# Antibody Fv variants against an Aeromonas VCBS domain-containing protein

Target, a VCBS domain-containing protein from Aeromonas: EAKFVAGAGTPSAGALGSLTITEGGAWTYNVANGDVQYLGKGETKVETFVVKSLDGTEHTVTITITGVNDGAEISGADTGAV

Starting Fv, numbered sequentially along each chain: VH: QVQLVQSGAEVKKPGSSVKVSCKASGYTLTTFAIHWVRQAPGQGLEWIGYIFPKRGRTEYNQKFKDKATITADESTNTAYMELSSLRSEDTAVYYCARDARALDYWGQGTLVTVSS VL: DIQMTQSPSTLSASVGDRVTITCSASSSVSILHWYQQKPGKAPKLLIYTASRLESGVPARFSGSGSGTEFTLTISSLQPDDFATYYCHQDVNGRWTFGQGTKVEVK

Modelled complex:
Amino acid sequence: EAKFVAGAGTPSAGALGSLTITEGGAWTYNVANGDVQYLGKGETKVETFVVKSLDGTEHTVTITITGVNDGAEISGADTGAV
Amino acid sequence: QVQLVQSGAEVKKPGSSVKVSCKASGYTLTTFAIHWVRQAPGQGLEWIGYIFPKRGRTEYNQKFKDKATITADESTNTAYMELSSLRSEDTAVYYCARDARALDYWGQGTLVTVSS
Amino acid sequence: DIQMTQSPSTLSASVGDRVTITCSASSSVSILHWYQQKPGKAPKLLIYTASRLESGVPARFSGSGSGTEFTLTISSLQPDDFATYYCHQDVNGRWTFGQGTKVEVK
């Protein structure tokens, strides 16, 4: 079973949020709701975070944010496992 | 409605510098990363770097780290790229582009010609 | 850095043809986009995240693939589709474009 370098994933250029991962591969994405309020209805933003397993293999977690009338929704989970 | 409008074409001598502007309208510039990409005549696209002011992030392609300086001015909703020590091989069209899900909006391009 | 190689470099085709352009990465890529560029114009986003069609792009365009191999397909080539196409990977904020594929009139 692969283990990960625990800590922050490396964010994409325009990432507003952050992602942390445990040694066991569980990750959590966080973003302040106020930081995503500017997205218009249906406007889509993609953020990626690279994490590494202990053997040096890179894994990319992809977060999609879609604007709604009063803010934004994350399309998919804001937690998961690699 | 979202638009990126770049400054006009420039003709420059070797050794000089140029500053290209990229004015955003229809959204607040600082909320997305702005990338700069160049295209030499008859060539493909080459990434230069980006700025994301809301998170204080700037990164450069290693090839351009001593050539390009990317900045943004929130008060005028404008990004800038300055190229220094120009050489003839810097002749290209330079584009700015907004990074949302990909490069979804591009400026019209700025031709920079470097000749004696 | 991940190198992106497009195939073919140039493709001659007729209106109505099915056109397939491939993009091969030197190592696994999670995020890949496709752009169209016409002479004298800025590139235009067609497909993001390998297979998602950008709003306003005709349905004859589609993207597929994962890992190291990606494909852009135009199901029935139209006169407006003669252009150069670029793949583009977006991992770790280090952006790499393929060298481009020019689709021209046969």
């Amino acid at each position: 079973e692969a283990k990960f370098v625990a800590g922050a994933g490396t964010p994409s250029a325009g990432a507003l949020g952050s992602l942390t991962i445990t040694e066991g591969g569980a990750w959590t994405y966080n973003v302040a709701n106020g930081d995503v309020q500017y997205l218009g209805k249906g406007e889509t933003k993609v953020e990626t975070f690279v994490v590494k397993s202990l053997d040096g293999t890179e894994h990319t977690v992809t977060i999609t944010i879609t604007g709604v009338n009063d803010g934004a929704e994350i399309s998919g989970a804001d937690t998961g496992a690699v | 409605q979202v638009q990126l409008v770049q400054s006009g074409a420039e003709v420059k001598k070797p050794g000089s510098s140029v500053k290209v502007s990229c004015k955003a309208s229809g959204y607040t510039l600082t909320t997305f990363a702005i990338h700069w990409v160049r295209q030499a005549p008859g060539q493909g696209l080459e990434w230069i770097g980006y700025i994301f002011p809301k998170r204080g992030r700037t990164e450069y392609n290693q090839k351009f780290k001593d050539k390009a300086t990317i900045t943004a001015d929130e008060s005028t909703n404008t990004a800038y790229m300055e190229l220094s020590s120009l050489r003839s091989e810097d002749t290209a069209v330079y584009y700015c582009a907004r990074d949302a899900r990909a490069l979804d909006y591009w400026g019209q391009g700025t031709l920079v010609t470097v000749s004696s | 850095d991940i190198q992106m190689t497009q195939s073919p470099s140039t493709l001659s085709a007729s209106v109505g043809d099915r056109v397939t352009i491939t993009c091969s990465a030197s190592s696994s890529v999670s995020i890949l986009h496709w752009y169209q560029q016409k002479p004298g114009k800025a590139p235009k986003l067609l497909i993001y995240t390998a297979s998602r069609l950008e709003s306003g792009v005709p349905a004859r365009f589609s993207g597929s693939g994962s890992g190291t191999e990606f494909t852009l397909t135009i199901s029935s080539l139209q006169p407006d589709d003669f252009a150069t196409y670029y793949c583009h990977q977006d991992v770790n904020g280090r952006w790499t474009f393929g060298q481009g594929t020019k689709v021209e009139v046969k």

All structures and outcomes were predicted rather than measured, and real binding may differ.

## Variant 1

The light edits were serine 30 to threonine, aspartate 90 to glutamate and asparagine 92 to aspartate. Ser30 had hydrogen-bonded to target Thr60, Asp90 had grazed target Thr48, and Asn92 had rested against target Val50.

Engagement was predicted to be impaired, so the starting design remained the reference. Light Thr30 kept the hydrogen bond, and Glu90 made no lasting contact. Asp92 still met target Val50 but lay near target Glu58, suggesting charge repulsion.

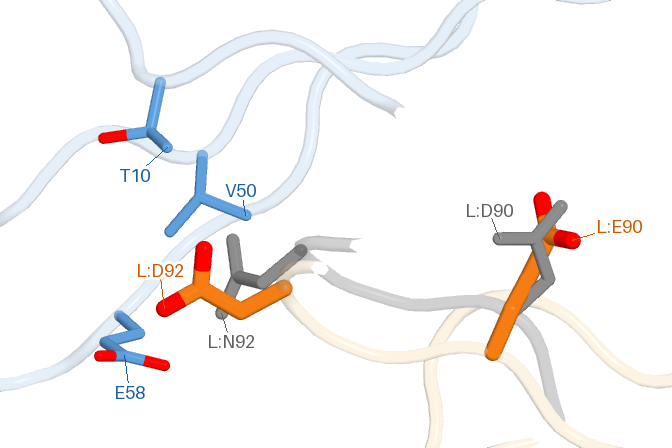
Light asparagine 92 to aspartate and aspartate 90 to glutamate (old gray, new orange), with target Thr10, Val50 and Glu58 (blue). Here and below, any dashes link polar atoms that lie close in one sampled model; the text goes by what most predictions agree on, which may be fewer bonds.

## Variant 2

The edits were heavy arginine 55 to leucine, heavy arginine 57 to histidine and light isoleucine 31 to leucine. On the target, Arg55 had formed a salt bridge with Asp35 and hydrogen-bonded to the Leu16 backbone. Arg57 had hydrogen-bonded to the target backbone at Ala13 and Ala15, and Ile31 had contacted target Thr48.

In predicted binding, this was a large step backward from the reference. No reliable complex emerged, plausibly because neither heavy replacement had arginine's reach or array of hydrogen-bond donors.

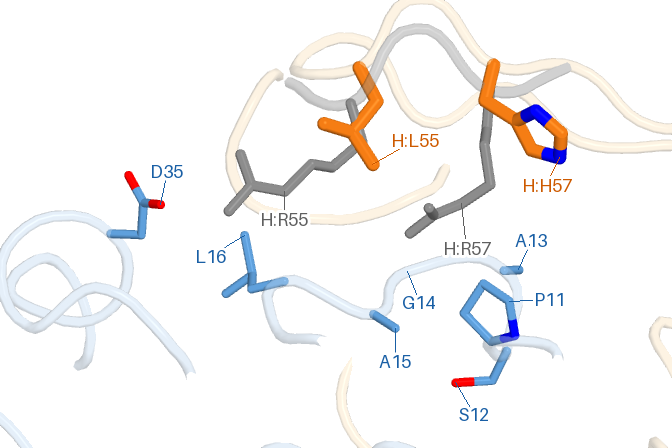
Heavy arginine 57 to histidine and arginine 55 to leucine, overlaid on the reference pose, with target Pro11–Leu16 and Asp35.

## Variant 3

This variant combined heavy threonine 31 to histidine, heavy phenylalanine 32 to tyrosine and light asparagine 92 to methionine. Both heavy residues had contacted target Tyr38, Phe32 also reaching target Lys45, while Asn92 had touched target Val50.

According to the prediction, the binder held the target better, and it became the reference. The heavy residues kept their packing, although His31 lacked Thr31's backbone hydrogen bond to target Tyr38. Light Met92 spanned target Thr10 and Val50, so added nonpolar contact may have contributed.

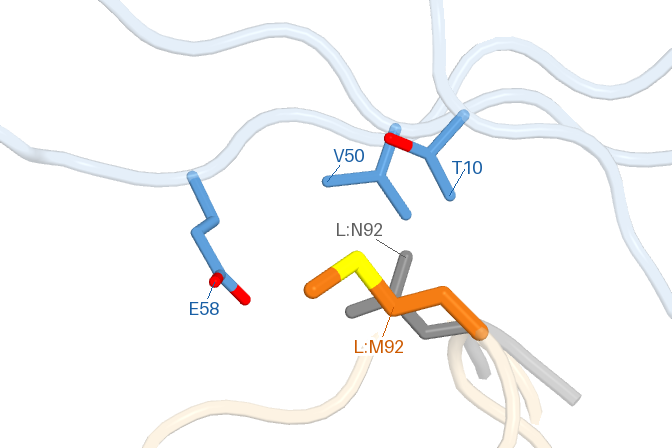
Light asparagine 92 to methionine, with target Thr10, Val50 and Glu58.

## Variant 4

Heavy histidine 31 to aspartate and tyrosine 32 to phenylalanine accompanied light isoleucine 31 to tyrosine. The heavy pair had lain against target Tyr38, and Ile31 against target Thr48 and Thr60.

The complex was expected to form far less readily, and its geometry was uncertain. Because the starting design had accommodated heavy Phe32, the new charge or the bulky light tyrosine seemed likelier causes.

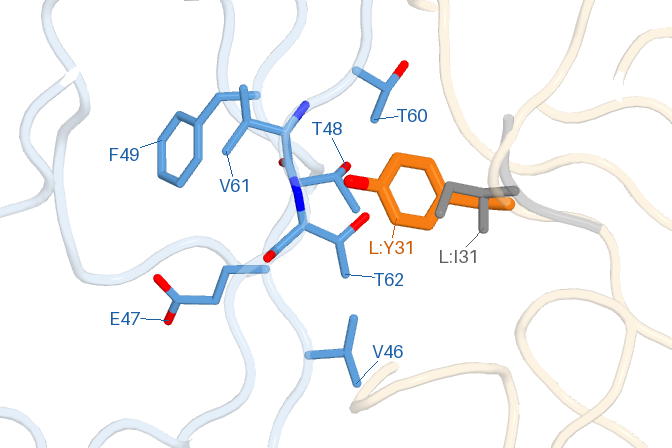
Light isoleucine 31 to tyrosine, overlaid on the reference pose, with target Thr48, Thr60 and Thr62.

## Variant 5

The light edits were valine 91 to leucine and tryptophan 95 to serine. Val91 had scarcely reached target Val50 and Glu58, and Trp95 had contacted target Ala13.

Predicted engagement was enhanced, and both edits were carried forward. Light Leu91 settled against target Val50, whereas Ser95 made no stable contact. Leucine's extra reach may have helped, although removing the tryptophan could also have mattered.

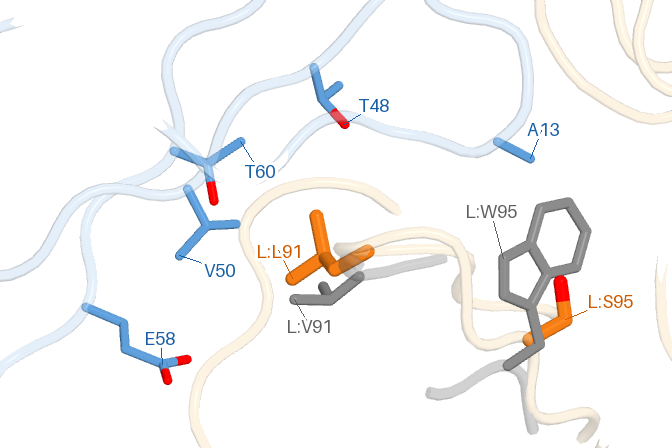
Light valine 91 to leucine and tryptophan 95 to serine, with target Ala13, Val50 and Glu58.

## Variant 6

Heavy proline 53 to threonine accompanied light valine 29 to isoleucine and light isoleucine 31 to leucine. Only Ile31 had consistently touched the target, at Thr48.

In computed binding, this was a step backward. Light Leu31 retained that contact, the other two stayed off the target, and heavy Arg57 gained packing against target Ala15. The contacts did not explain the decline.

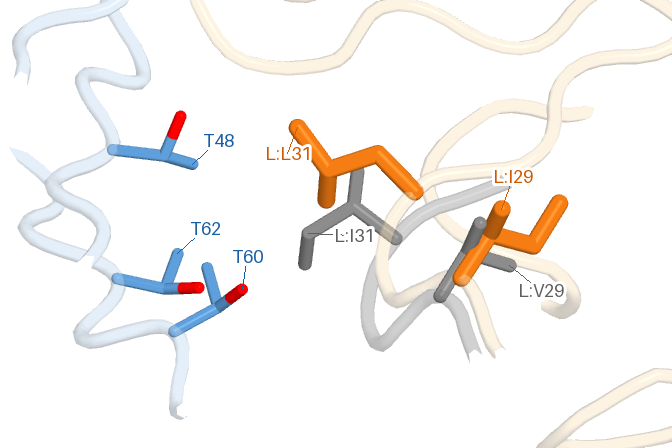
Light isoleucine 31 to leucine and valine 29 to isoleucine, with target Thr48, Thr60 and Thr62.

## Variant 7

The light edits were isoleucine 31 to proline, framework tyrosine 48 to glutamate and glycine 93 to aspartate. Ile31 had contacted target Thr48, while Tyr48 and Gly93 had brushed target Thr44 and Pro11–Ala13, respectively.

The binder was predicted to hold the target far worse. None of the new residues made lasting contact. Light Arg94 gained a salt bridge to target Glu58, but hydrogen bonds from heavy Ala100 to target Val46 and light Ser30 to target Thr60 disappeared, suggesting a shifted interface.

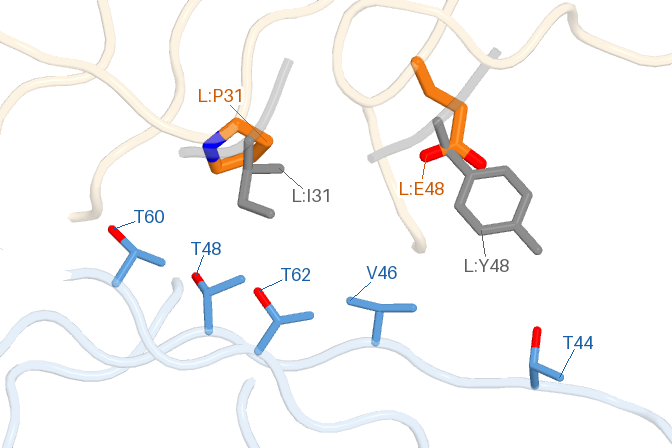
Light isoleucine 31 to proline and tyrosine 48 to glutamate, with target Thr44, Val46 and Thr48.

## Variant 8

Heavy arginine 55 to serine and arginine 57 to asparagine accompanied light methionine 92 to serine. The arginines had gripped the target's Pro11–Leu16 loop and Asp35, and Met92 its Thr10 and Val50.

The modelled complex formed much less readily. Both heavy replacements lost contact, light Ser92 only skimmed the surface, and heavy Lys54 lost its packing against target Leu16 and Asp35. The new side chains were probably too short.

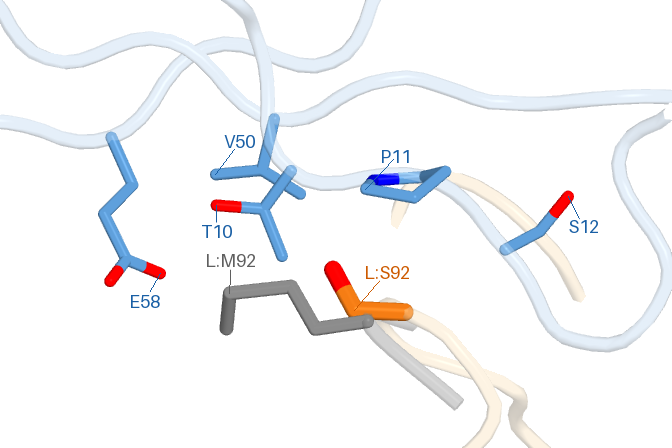
Light methionine 92 to serine, with target Thr10–Ser12 and Val50.

## Variant 9

The edits were heavy tyrosine 32 to alanine, heavy arginine 57 to glutamine and light tyrosine 48 to lysine. Tyr32 had contacted target Tyr38 and Lys45, Arg57 had bonded to the target backbone at Ser12, Ala13 and Ala15, and Tyr48 had grazed target Thr44.

Engagement was predicted to be severely impaired. The Fv could not be placed reliably, perhaps because aromatic packing and loop hydrogen bonds were removed together.

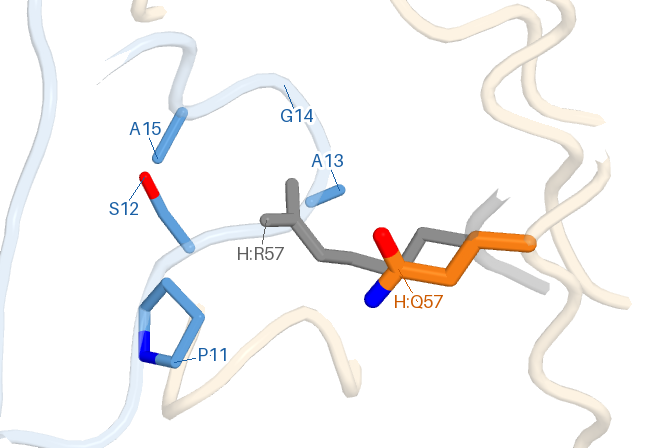
Heavy arginine 57 to glutamine, overlaid on the reference pose, with target Pro11–Ala15.

## Variant 10

Heavy arginine 57 to lysine accompanied light serine 30 to tyrosine and light glycine 93 to alanine. Arg57 had hydrogen-bonded to the target loop, Gly93 had brushed it, and Ser30 had bonded to target Thr60.

For predicted binding, this was a large setback. Light Ala93 packed against target Ser12 and Ala13, but Tyr30 met target Thr60 without a hydrogen bond. Heavy Lys57 merely grazed target Pro11, suggesting that positive charge could not substitute for arginine's branched guanidinium group.

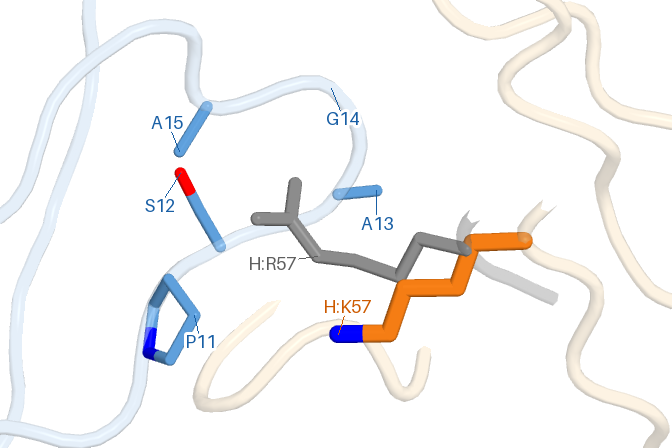
Heavy arginine 57 to lysine, with target Pro11–Ala15.

## Variant 11

The heavy edits were tyrosine 32 to lysine, alanine 33 to glycine and arginine 55 to histidine. Tyr32 had contacted target Tyr38 and Lys45, Ala33 target Ala13, and Arg55 target Leu16 and Asp35.

According to the prediction, the binder was much worse at holding the target. No dependable arrangement emerged. Possible causes included losing the salt bridge and placing a lysine near target Lys45.

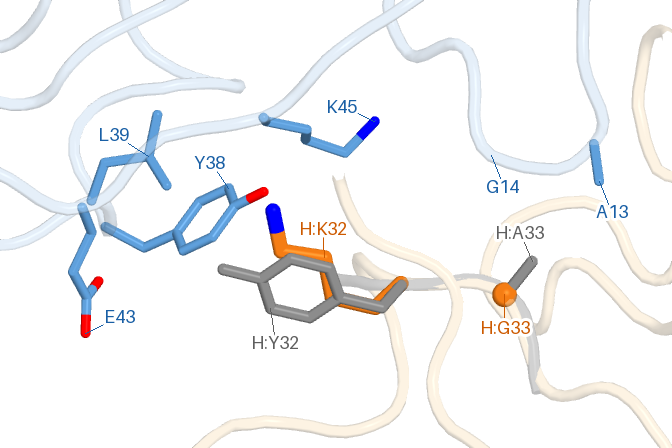
Heavy tyrosine 32 to lysine and alanine 33 to glycine, overlaid on the reference pose, with target Ala13, Tyr38 and Lys45.

## Variant 12

Heavy tyrosine 32 to isoleucine and arginine 57 to glycine accompanied light tyrosine 48 to arginine. Tyr32 had rested against target Tyr38 and Lys45, Arg57 had held the target loop, and Tyr48 had skimmed target Thr44.

The complex was expected to form far less readily, and its contacts could not be assigned. Glycine presumably left the loop backbone without its hydrogen-bond partner, while isoleucine offered no flat ring.

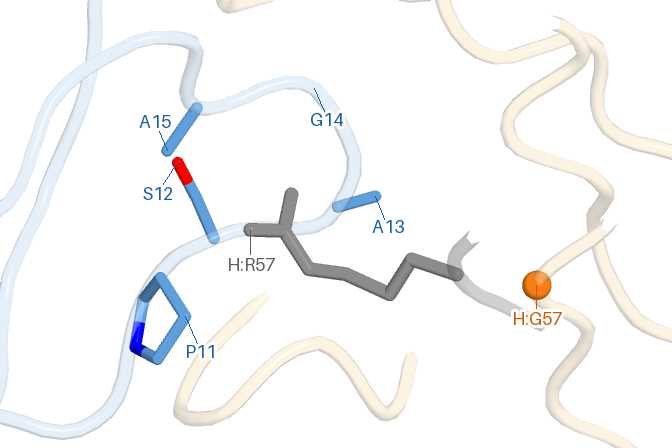
Heavy arginine 57 to glycine, overlaid on the reference pose, with target Pro11–Ala15.

## Variant 13

The edits were heavy histidine 35 to tryptophan, heavy arginine 57 to valine and light isoleucine 31 to glutamine. His35 had grazed target Ala13, Arg57 had bonded to the surrounding backbone, and Ile31 had contacted target Thr48.

Computed engagement was greatly impaired. Heavy Trp35 packed against target Ala13 and light Gln31 against target Thr48, but heavy Val57 lost contact, making the missing arginine the likeliest cause.

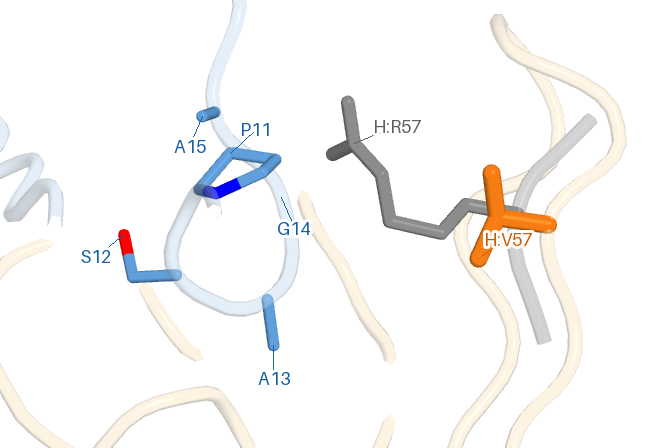
Heavy arginine 57 to valine, with target Pro11–Ala15.

## Variant 14

The light edits were isoleucine 31 to leucine, leucine 32 to valine and alanine 50 to threonine. Only Ile31 had made a stable contact, with target Thr48.

In predicted binding, this was an improvement, and the variant became the reference. Light Leu31 only brushed target Thr48 and Thr62, and the other two made no lasting contact. Heavy Arg101 gained packing against target Thr44, suggesting an indirect benefit that could not be assigned to one edit.

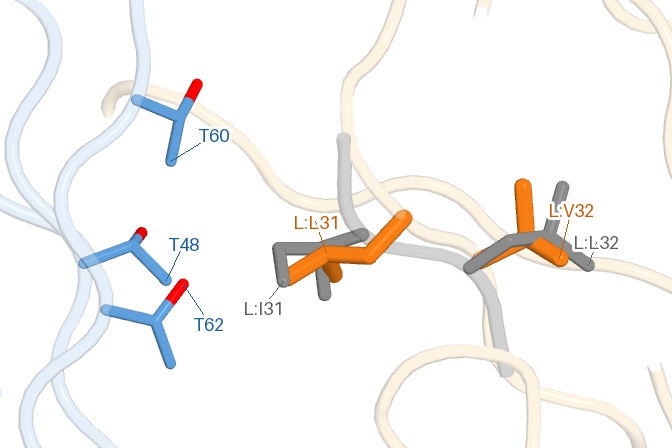
Light isoleucine 31 to leucine and leucine 32 to valine, with target Thr48, Thr60 and Thr62.

## Variant 15

Heavy tyrosine 32 to valine and phenylalanine 52 to tyrosine accompanied light glycine 93 to serine. Tyr32 had contacted target Tyr38 and Lys45, Phe52 had covered target Gly14 and Leu16, and Gly93 had grazed target Pro11–Ala13.

The binder was predicted to hold the target far worse, and its placement was unresolved. Lost aromatic packing or crowding beside the target loop may have been responsible.

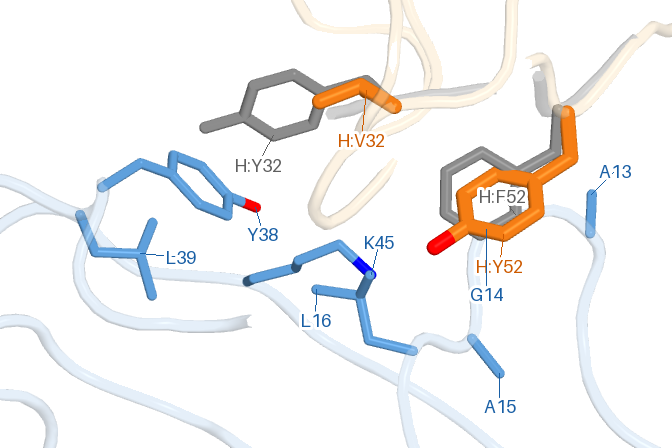
Heavy phenylalanine 52 to tyrosine and tyrosine 32 to valine, overlaid on the reference pose, with target Gly14, Leu16, Tyr38 and Lys45.

## Variant 16

Heavy phenylalanine 52 to tyrosine and arginine 55 to serine accompanied light tyrosine 48 to tryptophan. Both heavy residues had touched target Leu16, Arg55 also pairing with target Asp35, and Tyr48 had lain against target Val46.

The complex was expected to form much less readily, and the reference stood. No trustworthy geometry emerged, possibly because the salt bridge was removed while two packed aromatics were enlarged.

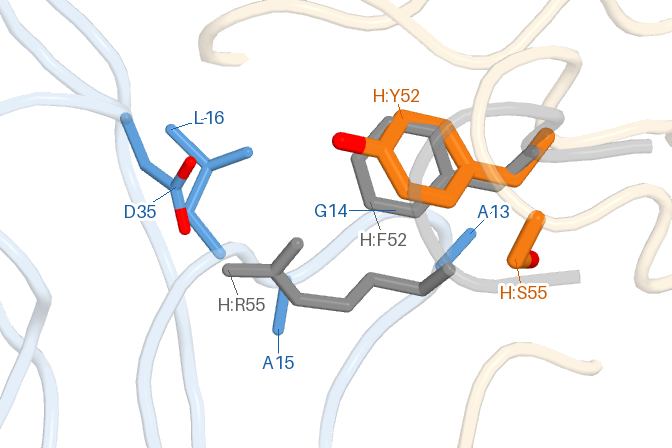
Heavy phenylalanine 52 to tyrosine and arginine 55 to serine, with target Ala13–Leu16 and Asp35.

## What the predictions favored

The best design combined variants 3, 5 and 14, had a confidently modelled interface, and was predicted to bind far better than the start: VH: QVQLVQSGAEVKKPGSSVKVSCKASGYTLTHYAIHWVRQAPGQGLEWIGYIFPKRGRTEYNQKFKDKATITADESTNTAYMELSSLRSEDTAVYYCARDARALDYWGQGTLVTVSS VL: DIQMTQSPSTLSASVGDRVTITCSASSSVSLVHWYQQKPGKAPKLLIYTTSRLESGVPARFSGSGSGTEFTLTISSLQPDDFATYYCHQDLMGRSTFGQGTKVEVK

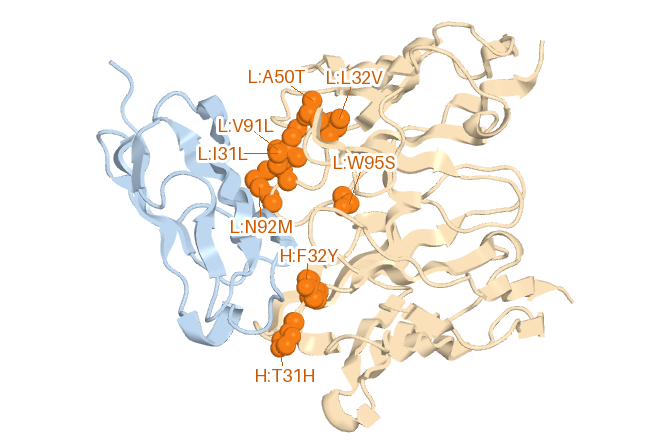
The final complex, with the target pale blue, the binder pale orange and side chains differing from the start as orange spheres.

Because edits always came in groups, preferences at single positions remained inferences. The predictions most consistently favored heavy Arg55 and Arg57, which donated hydrogen bonds to the backbone of the target's Pro11–Leu16 loop, with heavy Lys54 and Arg55 pairing with target Asp35. They also favored heavy Phe52 against that loop and an aromatic ring at heavy 32 against target Tyr38 and Lys45.

Along the target's strands, they favored nonpolar light Leu91 and Met92 on target Val50, a small hydroxyl side chain at light 30 for target Thr60, and light Tyr48 with heavy Ala100 and Arg101 around target Val46.

They disfavored replacing heavy Arg55 or Arg57, removing the ring at heavy 32, and placing an acid at light 92 near target Glu58. Variants altering light Tyr48 or Gly93 also fared poorly, though always alongside other plausible causes.